User: A cysteine in a loop sits at this site on a bacterial HNH endonuclease, close to a hydrophobic stretch of helix. How does the starting antibody Fv meet that surface?

Target: MRTKNAKAISAAEGRYLAMVKRMPCAVCSKPATEAEPSEAHHIEQGLHFTAIPLCDDCHRGSFNGIHGQRRIWSVLKKTELSCLNETIRALQS

Starting Fv: VH: QVQLVQSGAEVKKPGASVKVSCKASGYTDDRDFIHWVRQAPGQGLEWMGWIFPVFGFTNYAQKVQGRVTMTADTSTSTAYMDLRSLRSDDTAVYYCARMDIKLIMDVWGQGTTVTVSS VL: DIVMTQTPLSLSVTPGQPASISCKSSQSLVDSDGNNPLYWYLQKPGQPPQLLIYEASNRASGVPDRFSGSGSGTDFTLKISRVEAEDVGIYYCMQSLEPPGTFGQGTKVEIK

Co-folded model of the target and the binder:
Amino acid sequence: MRTKNAKAISAAEGRYLAMVKRMPCAVCSKPATEAEPSEAHHIEQGLHFTAIPLCDDCHRGSFNGIHGQRRIWSVLKKTELSCLNETIRALQS
Amino acid sequence: QVQLVQSGAEVKKPGASVKVSCKASGYTDDRDFIHWVRQAPGQGLEWMGWIFPVFGFTNYAQKVQGRVTMTADTSTSTAYMDLRSLRSDDTAVYYCARMDIKLIMDVWGQGTTVTVSS
Amino acid sequence: DIVMTQTPLSLSVTPGQPASISCKSSQSLVDSDGNNPLYWYLQKPGQPPQLLIYEASNRASGVPDRFSGSGSGTDFTLKISRVEAEDVGIYYCMQSLEPPGTFGQGTKVEIK
């Protein structure tokens, strides 16, 4: 059972993930909408407070995505940590 | 469809400055890069730099570094290129061009002729 | 800076005949997906440049299929299968692999 508890998202983690999905893409600033929310990309799997908001292209796109060639990340000098810092900063206001 | 409309022709003396505007209309996006490219009479295209308006990030060609400032006003969808300390070899047609987030530079302004003469 | 070298610099073509323009980069443009951020532009007399080909081989919207791009790495070619009067102008290749983007010197295409 402890493995099942390890998969459960706490209320605080759930609120954080919900907020992240409503934030603009941390890389390119694409707005999040009800029809197209941001994806929550975990810098470290299982650590929900490491999630950053990414649009589909900056997350999974073969050209721009963090899991692809990261072209737009490189052009804009964005890193996972810089995006997390800005995500946390935006939520502290 | 995006259209880029630039400000009108300018005649300047050496040592002066010029500020060219580039207004985007139609479907616009503050996440589009605006490039500036110039072309001296009878010459090829020379890249000058770009701005990413949503963050105000810029990158300038080494040849104009220190003399150029690129800015954008996202509320009016207008980009600006300010070139200072003009010399006669700055005489050129200045183009703005939109590059989308897929890094495809596909829409160009009509060009702005800047003439620098004594 | 990546230097882009075009050959020939001038080309005179009989209408209806093919034309070929070469663009060579000073270093490989291939990215890790095998794509080449290499672009071809046509500047007709008195007009701004217009995009013809992006990513070495893809035609931009509205570009006739007589235009084709090919090549990889350092050697790229633009082909016009049958040159028409409206194809007159200066053709430029451009790389966008590394800022600053750089253009070739241009190839002037004329009808003879």
């Amino acid at each position: 059972m402890r493995t099942k508890n390890a998969k459960a998202i706490s209320a605080a983690e759930g609120r954080y993930l919900a907020m992240v999905k409503r934030m603009p893409c941390a890389v390119c600033s694409k707005p999040a909408t009800e029809a197209e929310p941001s994806e929550a990309h975990h810098i470290e799997q299982g650590l929900h407070f490491t999630a950053i908001p990414l649009c589909d292209d900056c997350h999974r796109g073969s050209f721009n995505g963090i899991h692809g060639q990261r072209r737009i990340w490189s052009v804009l000098k964005k890193t996972e940590l810089s995006c997390l810092n800005e995500t946390i900063r935006a939520l502290q206001s | 469809q995006v259209q880029l409309v630039q400000s009108g022709a300018e005649v300047k003396k050496p040592g002066a400055s010029v500020k060219v505007s580039c207004k985007a209309s139609g479907y616009t996006d503050d996440r589009d890069f605006i490039h500036w490219v110039r072309q001296a009479p009878g010459q090829g295209l020379e890249w000058m730099g770009w701005i990413f308006p949503v963050f105000g990030f810029t990158n300038y060609a080494q040849k104009v570094q220190g003399r150029v400032t690129m800015t954008a006003d996202t509320s009016t969808s207008t980009a600006y290129m300010d070139l200072r300390s003009l010399r006669s070899d700055d005489t050129a047609v200045y183009y703005c061009a939109r590059m989308d987030i897929k890094l495809i530079m596909d829409v160009w302004g009509q060009g702005t002729t800047v003439t620098v003469s004594s | 800076d990546i230097v882009m070298t075009q050959t020939p610099l001038s080309l005179s073509v009989t209408p209806g005949q093919p034309a070929s323009i070469s663009c060579k980069s000073s270093q490989s443009l291939v990215d890790s997906d095998g794509n080449n951020p290499l672009y071809w532009y046509l500047q007709k007399p008195g007009q701004p440049p217009q995009l013809l080909i992006y990513e070495a081989s893809n035609r931009a919207s509205g570009v006739p299929d007589r235009f084709s791009g090919s090549g990889s790495g350092t050697d790229f070619t633009l082909k016009i299968s049958r040159v028409e009067a409206e194809d007159v102008g200066i053709y430029y290749c451009m790389q966008s692999l590394e800022p600053p983007g750089t253009f070739g010197q241009g190839t002037k295409v004329e009808i003879k």

Model: All structures and outcomes here are computed predictions, and none has been measured. H: and L: mark the binder's heavy and light chains, numbered sequentially along each; target residues have no prefix.

The cysteine is C28. H:R31, H:V54 and H:F55 lie along its loop, V27 to K30, while H:F33, H:W50 and H:F52 cover the helical patch of I72, V75 and L76. CDR-H3 reaches D57, F63, N64 and R71, and CDR-L1 hydrogen-bonds to Q69. Each candidate is built on and compared with the incumbent, the best design so far.

User: What does H:R31T do?

Model: It comes out far behind in the prediction. The CDR-H1 arginine rests against C28, S29 and K30, whereas the threonine candidate has no reliably modelled binding position. A short, branched side chain probably cannot cover the same stretch of loop.

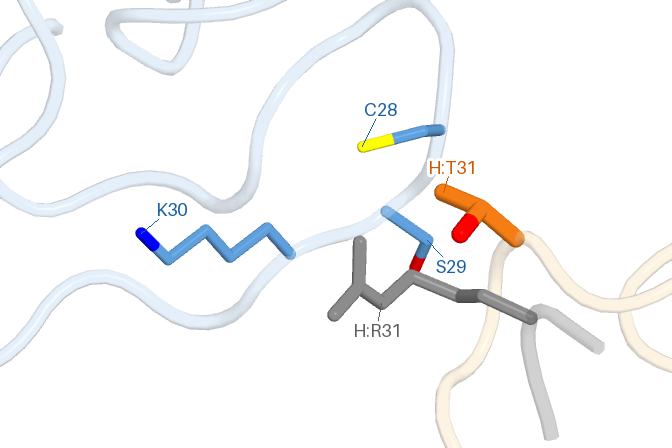
H:R31T overlaid on the incumbent's pose near C28, S29 and K30, with the old side chain gray, the new one orange and target residues blue. Each close-up shows one of several predicted models, with close polar atoms joined by dashes; the text follows the consensus of the predictions, so the two can differ.

User: And H:K102L?

Model: The predicted effect is strongly negative. This CDR-H3 lysine forms a salt bridge with D57, and with leucine the Fv's placement becomes uncertain. Leucine cannot pair with a carboxylate, though that alone does not show that the bridge is what matters.

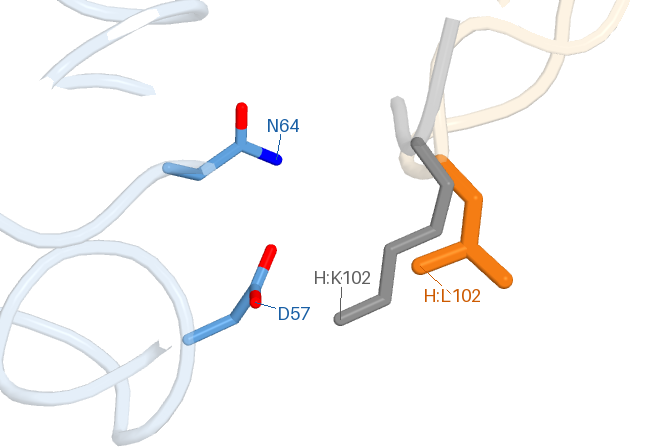
H:K102L superimposed on the incumbent's pose, with D57 and N64.

User: How about H:I101M next door?

Model: It is predicted to be beneficial, and this candidate becomes the incumbent. Methionine keeps the backbone hydrogen bond to N64 and adds contact with C28 and I72, plausibly because its unbranched chain reaches farther than isoleucine's. The salt bridge between H:K102 and D57 disappears, so the design can advance without it.

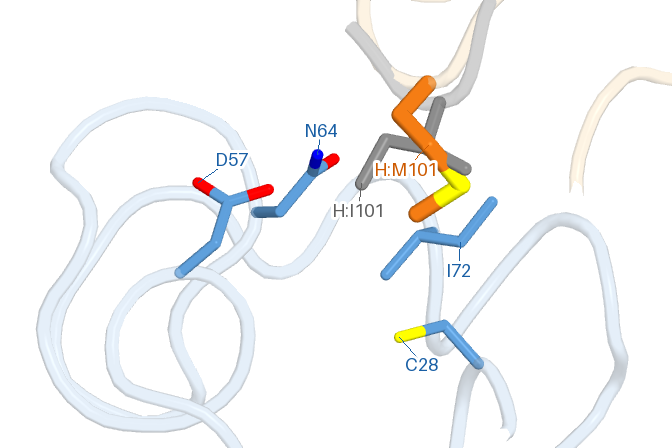
H:I101M among C28, D57, N64 and I72.

User: What happens with H:K102V now?

Model: It is predicted to destabilize the complex greatly. The lysine now only grazes F63, yet valine leaves no dependable model of the bound Fv. The contacts do not explain so large a loss.

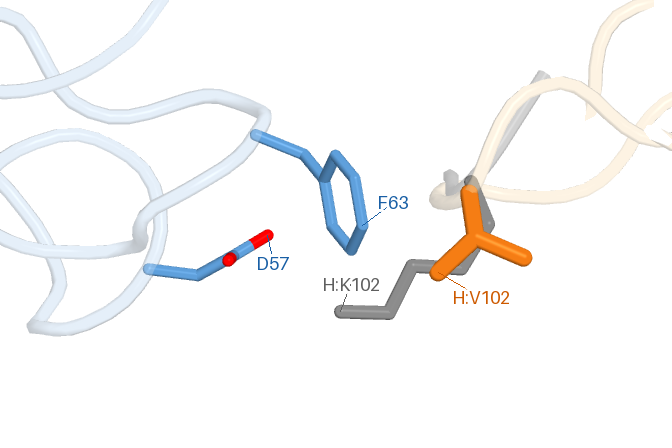
H:K102V beside D57 and F63.

User: What about H:K102F + L:D33K?

Model: The pair falls far behind in the prediction. In the incumbent, H:K102 brushes F63 and L:D33, in CDR-L1, leans on Q69; the candidate's contacts are too uncertain to read. One swap replaces a charge with a ring and the other reverses a charge, and their effects cannot be separated.

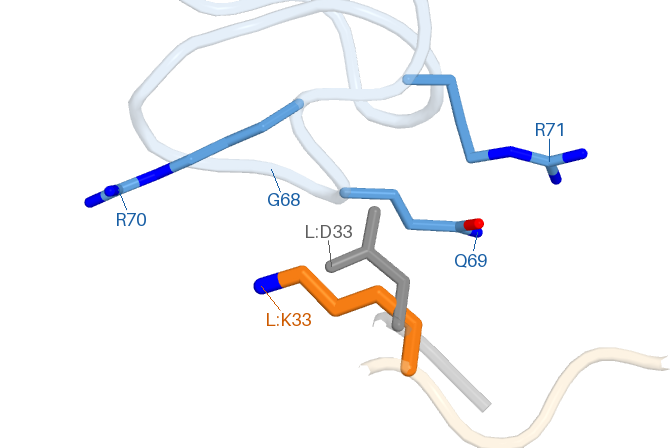
The L:D33K swap, with G68, Q69, R70 and R71.

User: How does H:F33Y fare?

Model: It is predicted to be highly deleterious. The CDR-H1 phenylalanine nestles against I72, V75 and L76, while tyrosine yields no convincing bound arrangement. The added hydroxyl may crowd these nonpolar side chains or be buried without a hydrogen-bond partner.

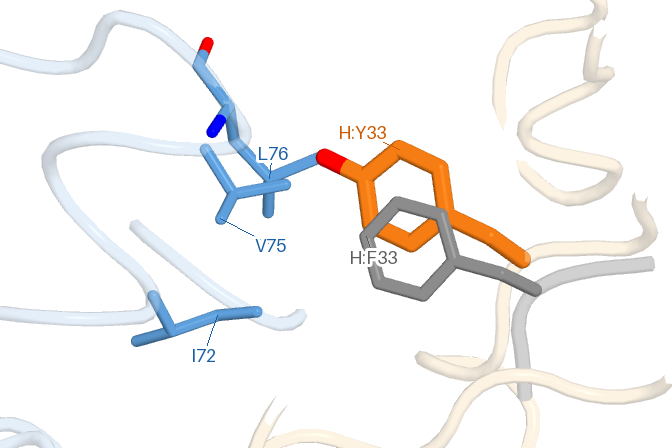
H:F33Y placed on the incumbent's pose, with I72, V75 and L76.

User: And H:F52G?

Model: It has a large negative predicted effect. This CDR-H2 ring touches both C28 and L76, spanning loop and helix, and without it the Fv cannot be placed with confidence. Glycine presumably leaves a gap and may also loosen the CDR.

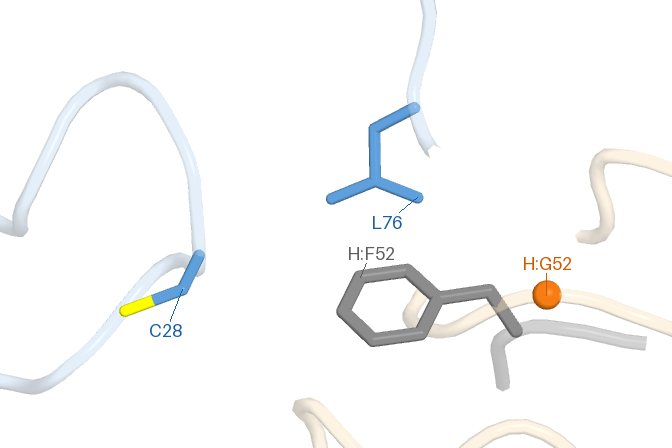
H:F52G overlaid on the incumbent's pose, near C28 and L76.

User: What does the prediction make of H:R31K?

Model: This candidate comes out far behind. Arginine lies against C28 and K30 in the incumbent, and lysine gives no trustworthy pose despite keeping the charge. Taken with threonine, this suggests that the position depends on arginine's reach or its flat guanidinium group.

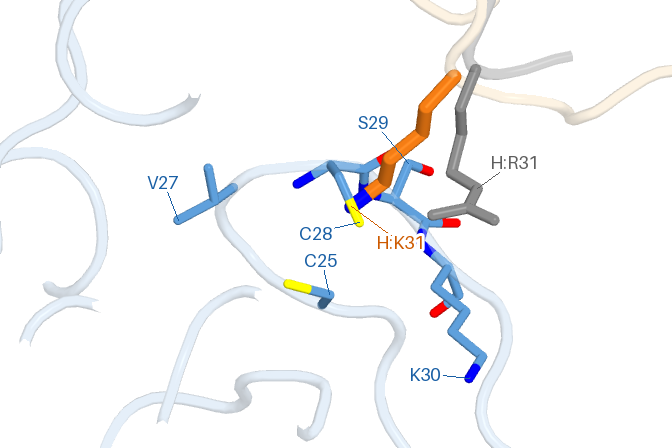
H:R31K set on the incumbent's pose, with the target's C25 and V27 to K30.

User: How about H:F57K?

Model: It is predicted to stabilize the complex and is carried forward. The CDR-H2 phenylalanine only skims L76 and K78. Lysine settles against L76 and hydrogen-bonds to its backbone. Carbonyls near the end of a helix often lack partners, which may be why a long, flexible donor suits this spot.

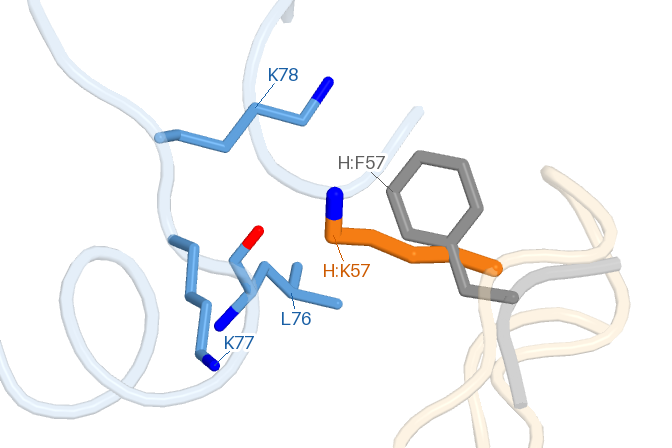
H:F57K next to L76, K77 and K78.

User: What about H:F52Y + H:V54A?

Model: Together they come out ahead in the prediction, and both enter the incumbent. Tyrosine preserves the ring's contacts with C28 and L76 and adds a hydrogen bond to the C28 backbone. Valine sits against S29, whereas the smaller alanine scarcely reaches C28 and S29. The new bond is a plausible contributor, but neither swap is assessed alone, so the gain belongs to the pair.

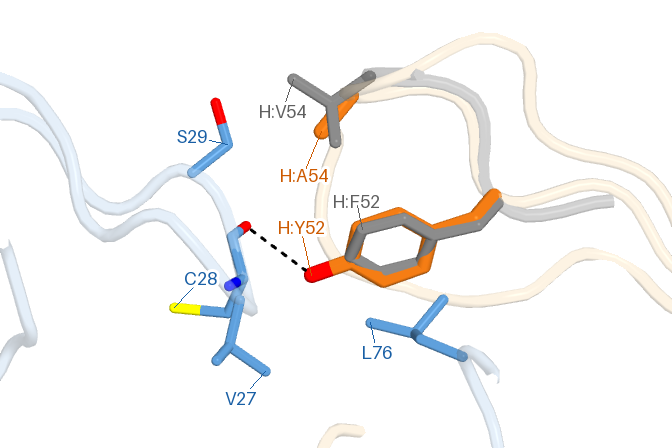
H:F52Y + H:V54A, with V27, C28, S29 and L76.

User: And H:K57N?

Model: The swap is predicted to be severely deleterious. Lysine provides both packing and a backbone hydrogen bond at L76; with asparagine, the binding geometry is unresolved. Asparagine can also donate hydrogen bonds, but it is probably too short to do so here.

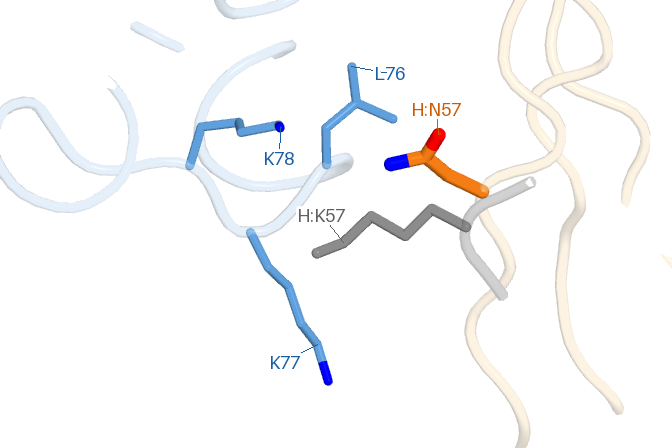
H:K57N near L76, K77 and K78.

User: What does L:G101Y do?

Model: It is predicted to be roughly neutral, so the incumbent keeps its glycine. Neither residue at this CDR-L3 position makes lasting contact with the target, and the added ring apparently has nothing to engage.

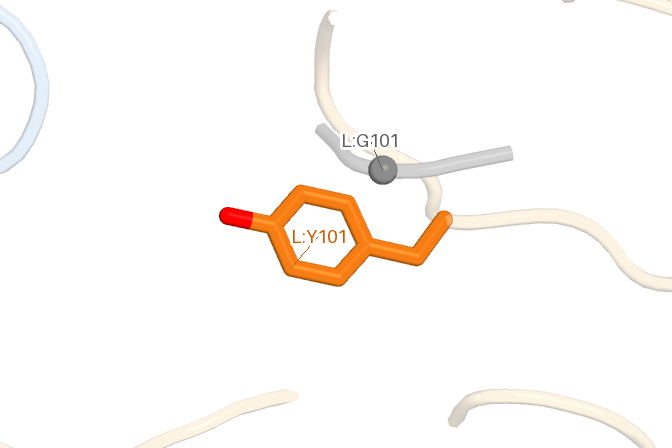
L:G101Y, with no target residue near enough to draw.

User: How does H:F33Y fare on the present incumbent?

Model: Again the predicted effect is strongly negative. Phenylalanine still covers I72, V75 and L76, and tyrosine again leaves the pose in doubt. Compare H:Y52, whose hydroxyl has a backbone partner: the same chemical change seems to be tolerated there but not against this nonpolar patch.

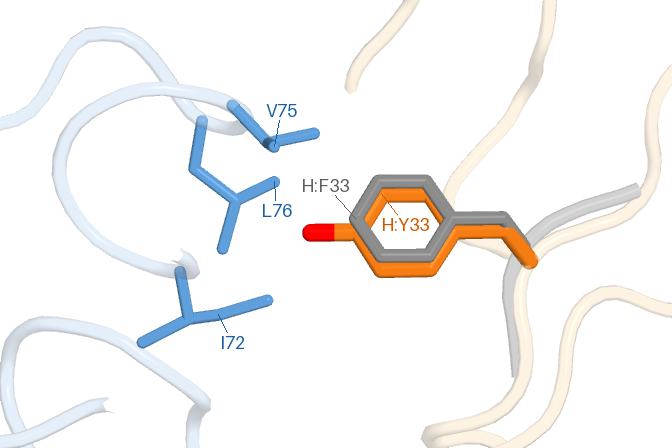
H:F33Y superimposed on the present incumbent's pose, beside I72, V75 and L76.

User: What about H:Y52G?

Model: It is predicted to destabilize the complex substantially. The hydrogen bond to the C28 backbone and the packing against C28 and L76 vanish, and glycine holds no consistent contact. H:F55 also loses touch with C28. Both glycine candidates point to a need for a ring here, perhaps partly to position its neighbours.

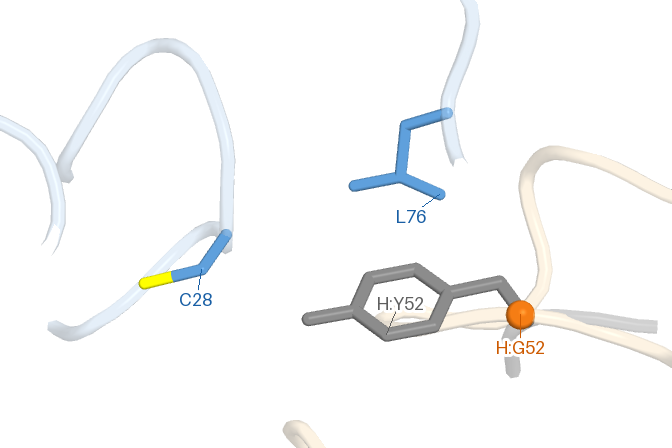
H:Y52G with C28 and L76.

User: And H:F55Q?

Model: The predicted effect is positive, and the swap is kept. This CDR-H2 phenylalanine contacts V27, C28, S29 and K78. Glutamine instead hydrogen-bonds to the V27 backbone and to S29, suggesting that an amide matches the loop's polar edge better than a ring does. H:K57 now sits near the like-charged K78, a possible cost that does not cancel the gain.

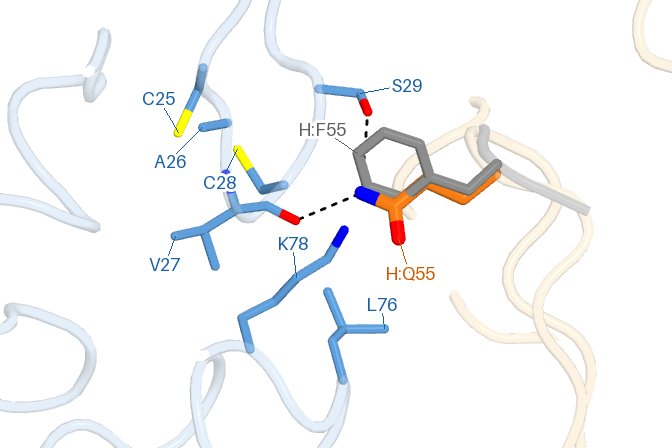
H:F55Q alongside the target's C25 to S29, L76 and K78.

User: Which design ranks highest overall?

Model: The one carrying H:F52Y + H:V54A + H:F55Q + H:F57K + H:I101M. It comes out far ahead of the start in the prediction, with a confidently modelled interface.

Its sequence: VH: QVQLVQSGAEVKKPGASVKVSCKASGYTDDRDFIHWVRQAPGQGLEWMGWIYPAQGKTNYAQKVQGRVTMTADTSTSTAYMDLRSLRSDDTAVYYCARMDMKLIMDVWGQGTTVTVSS VL: DIVMTQTPLSLSVTPGQPASISCKSSQSLVDSDGNNPLYWYLQKPGQPPQLLIYEASNRASGVPDRFSGSGSGTDFTLKISRVEAEDVGIYYCMQSLEPPGTFGQGTKVEIK

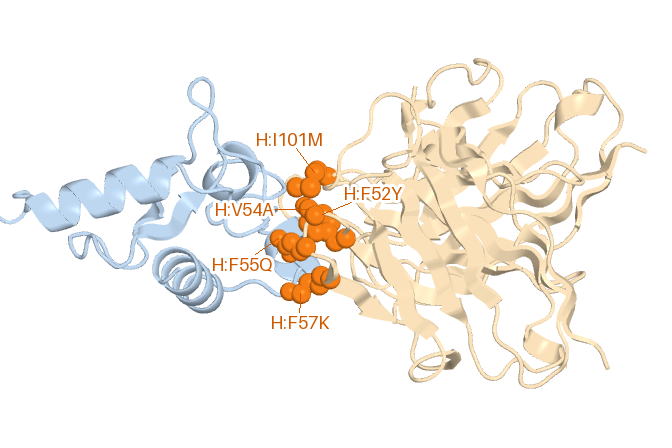
The whole final complex, with the target pale blue, the binder pale orange and side chains that differ from the start as orange spheres.

User: So what does this target want from a binder?

Model: The predictions favor nonpolar contact on the helix, surrounded by hydrogen bonds to the target's backbone. For the nonpolar part, that means phenylalanine at H:33 over I72, V75 and L76, and a long, flexible methionine at H:101 reaching C28 and I72. Around these, they favor tyrosine at H:52 bonding to C28 (assessed only together with alanine at H:54), glutamine at H:55 for V27 and S29, and a long donor, lysine, at H:57 for L76.

They also favor keeping arginine at H:31 against C28 and K30, and lysine at H:102, although its contacts do not reveal why. H:L103 against F63, R71 and V75, L:D33 at Q69 and L:S96 at R71 complete the modelled interface, but none is varied alone.

The swaps to avoid, by these predictions, are a hydroxyl on the H:33 ring, glycine at H:52, asparagine at H:57, threonine or lysine at H:31, and hydrophobic replacements at H:102. Added bulk at L:101 brings no predicted benefit.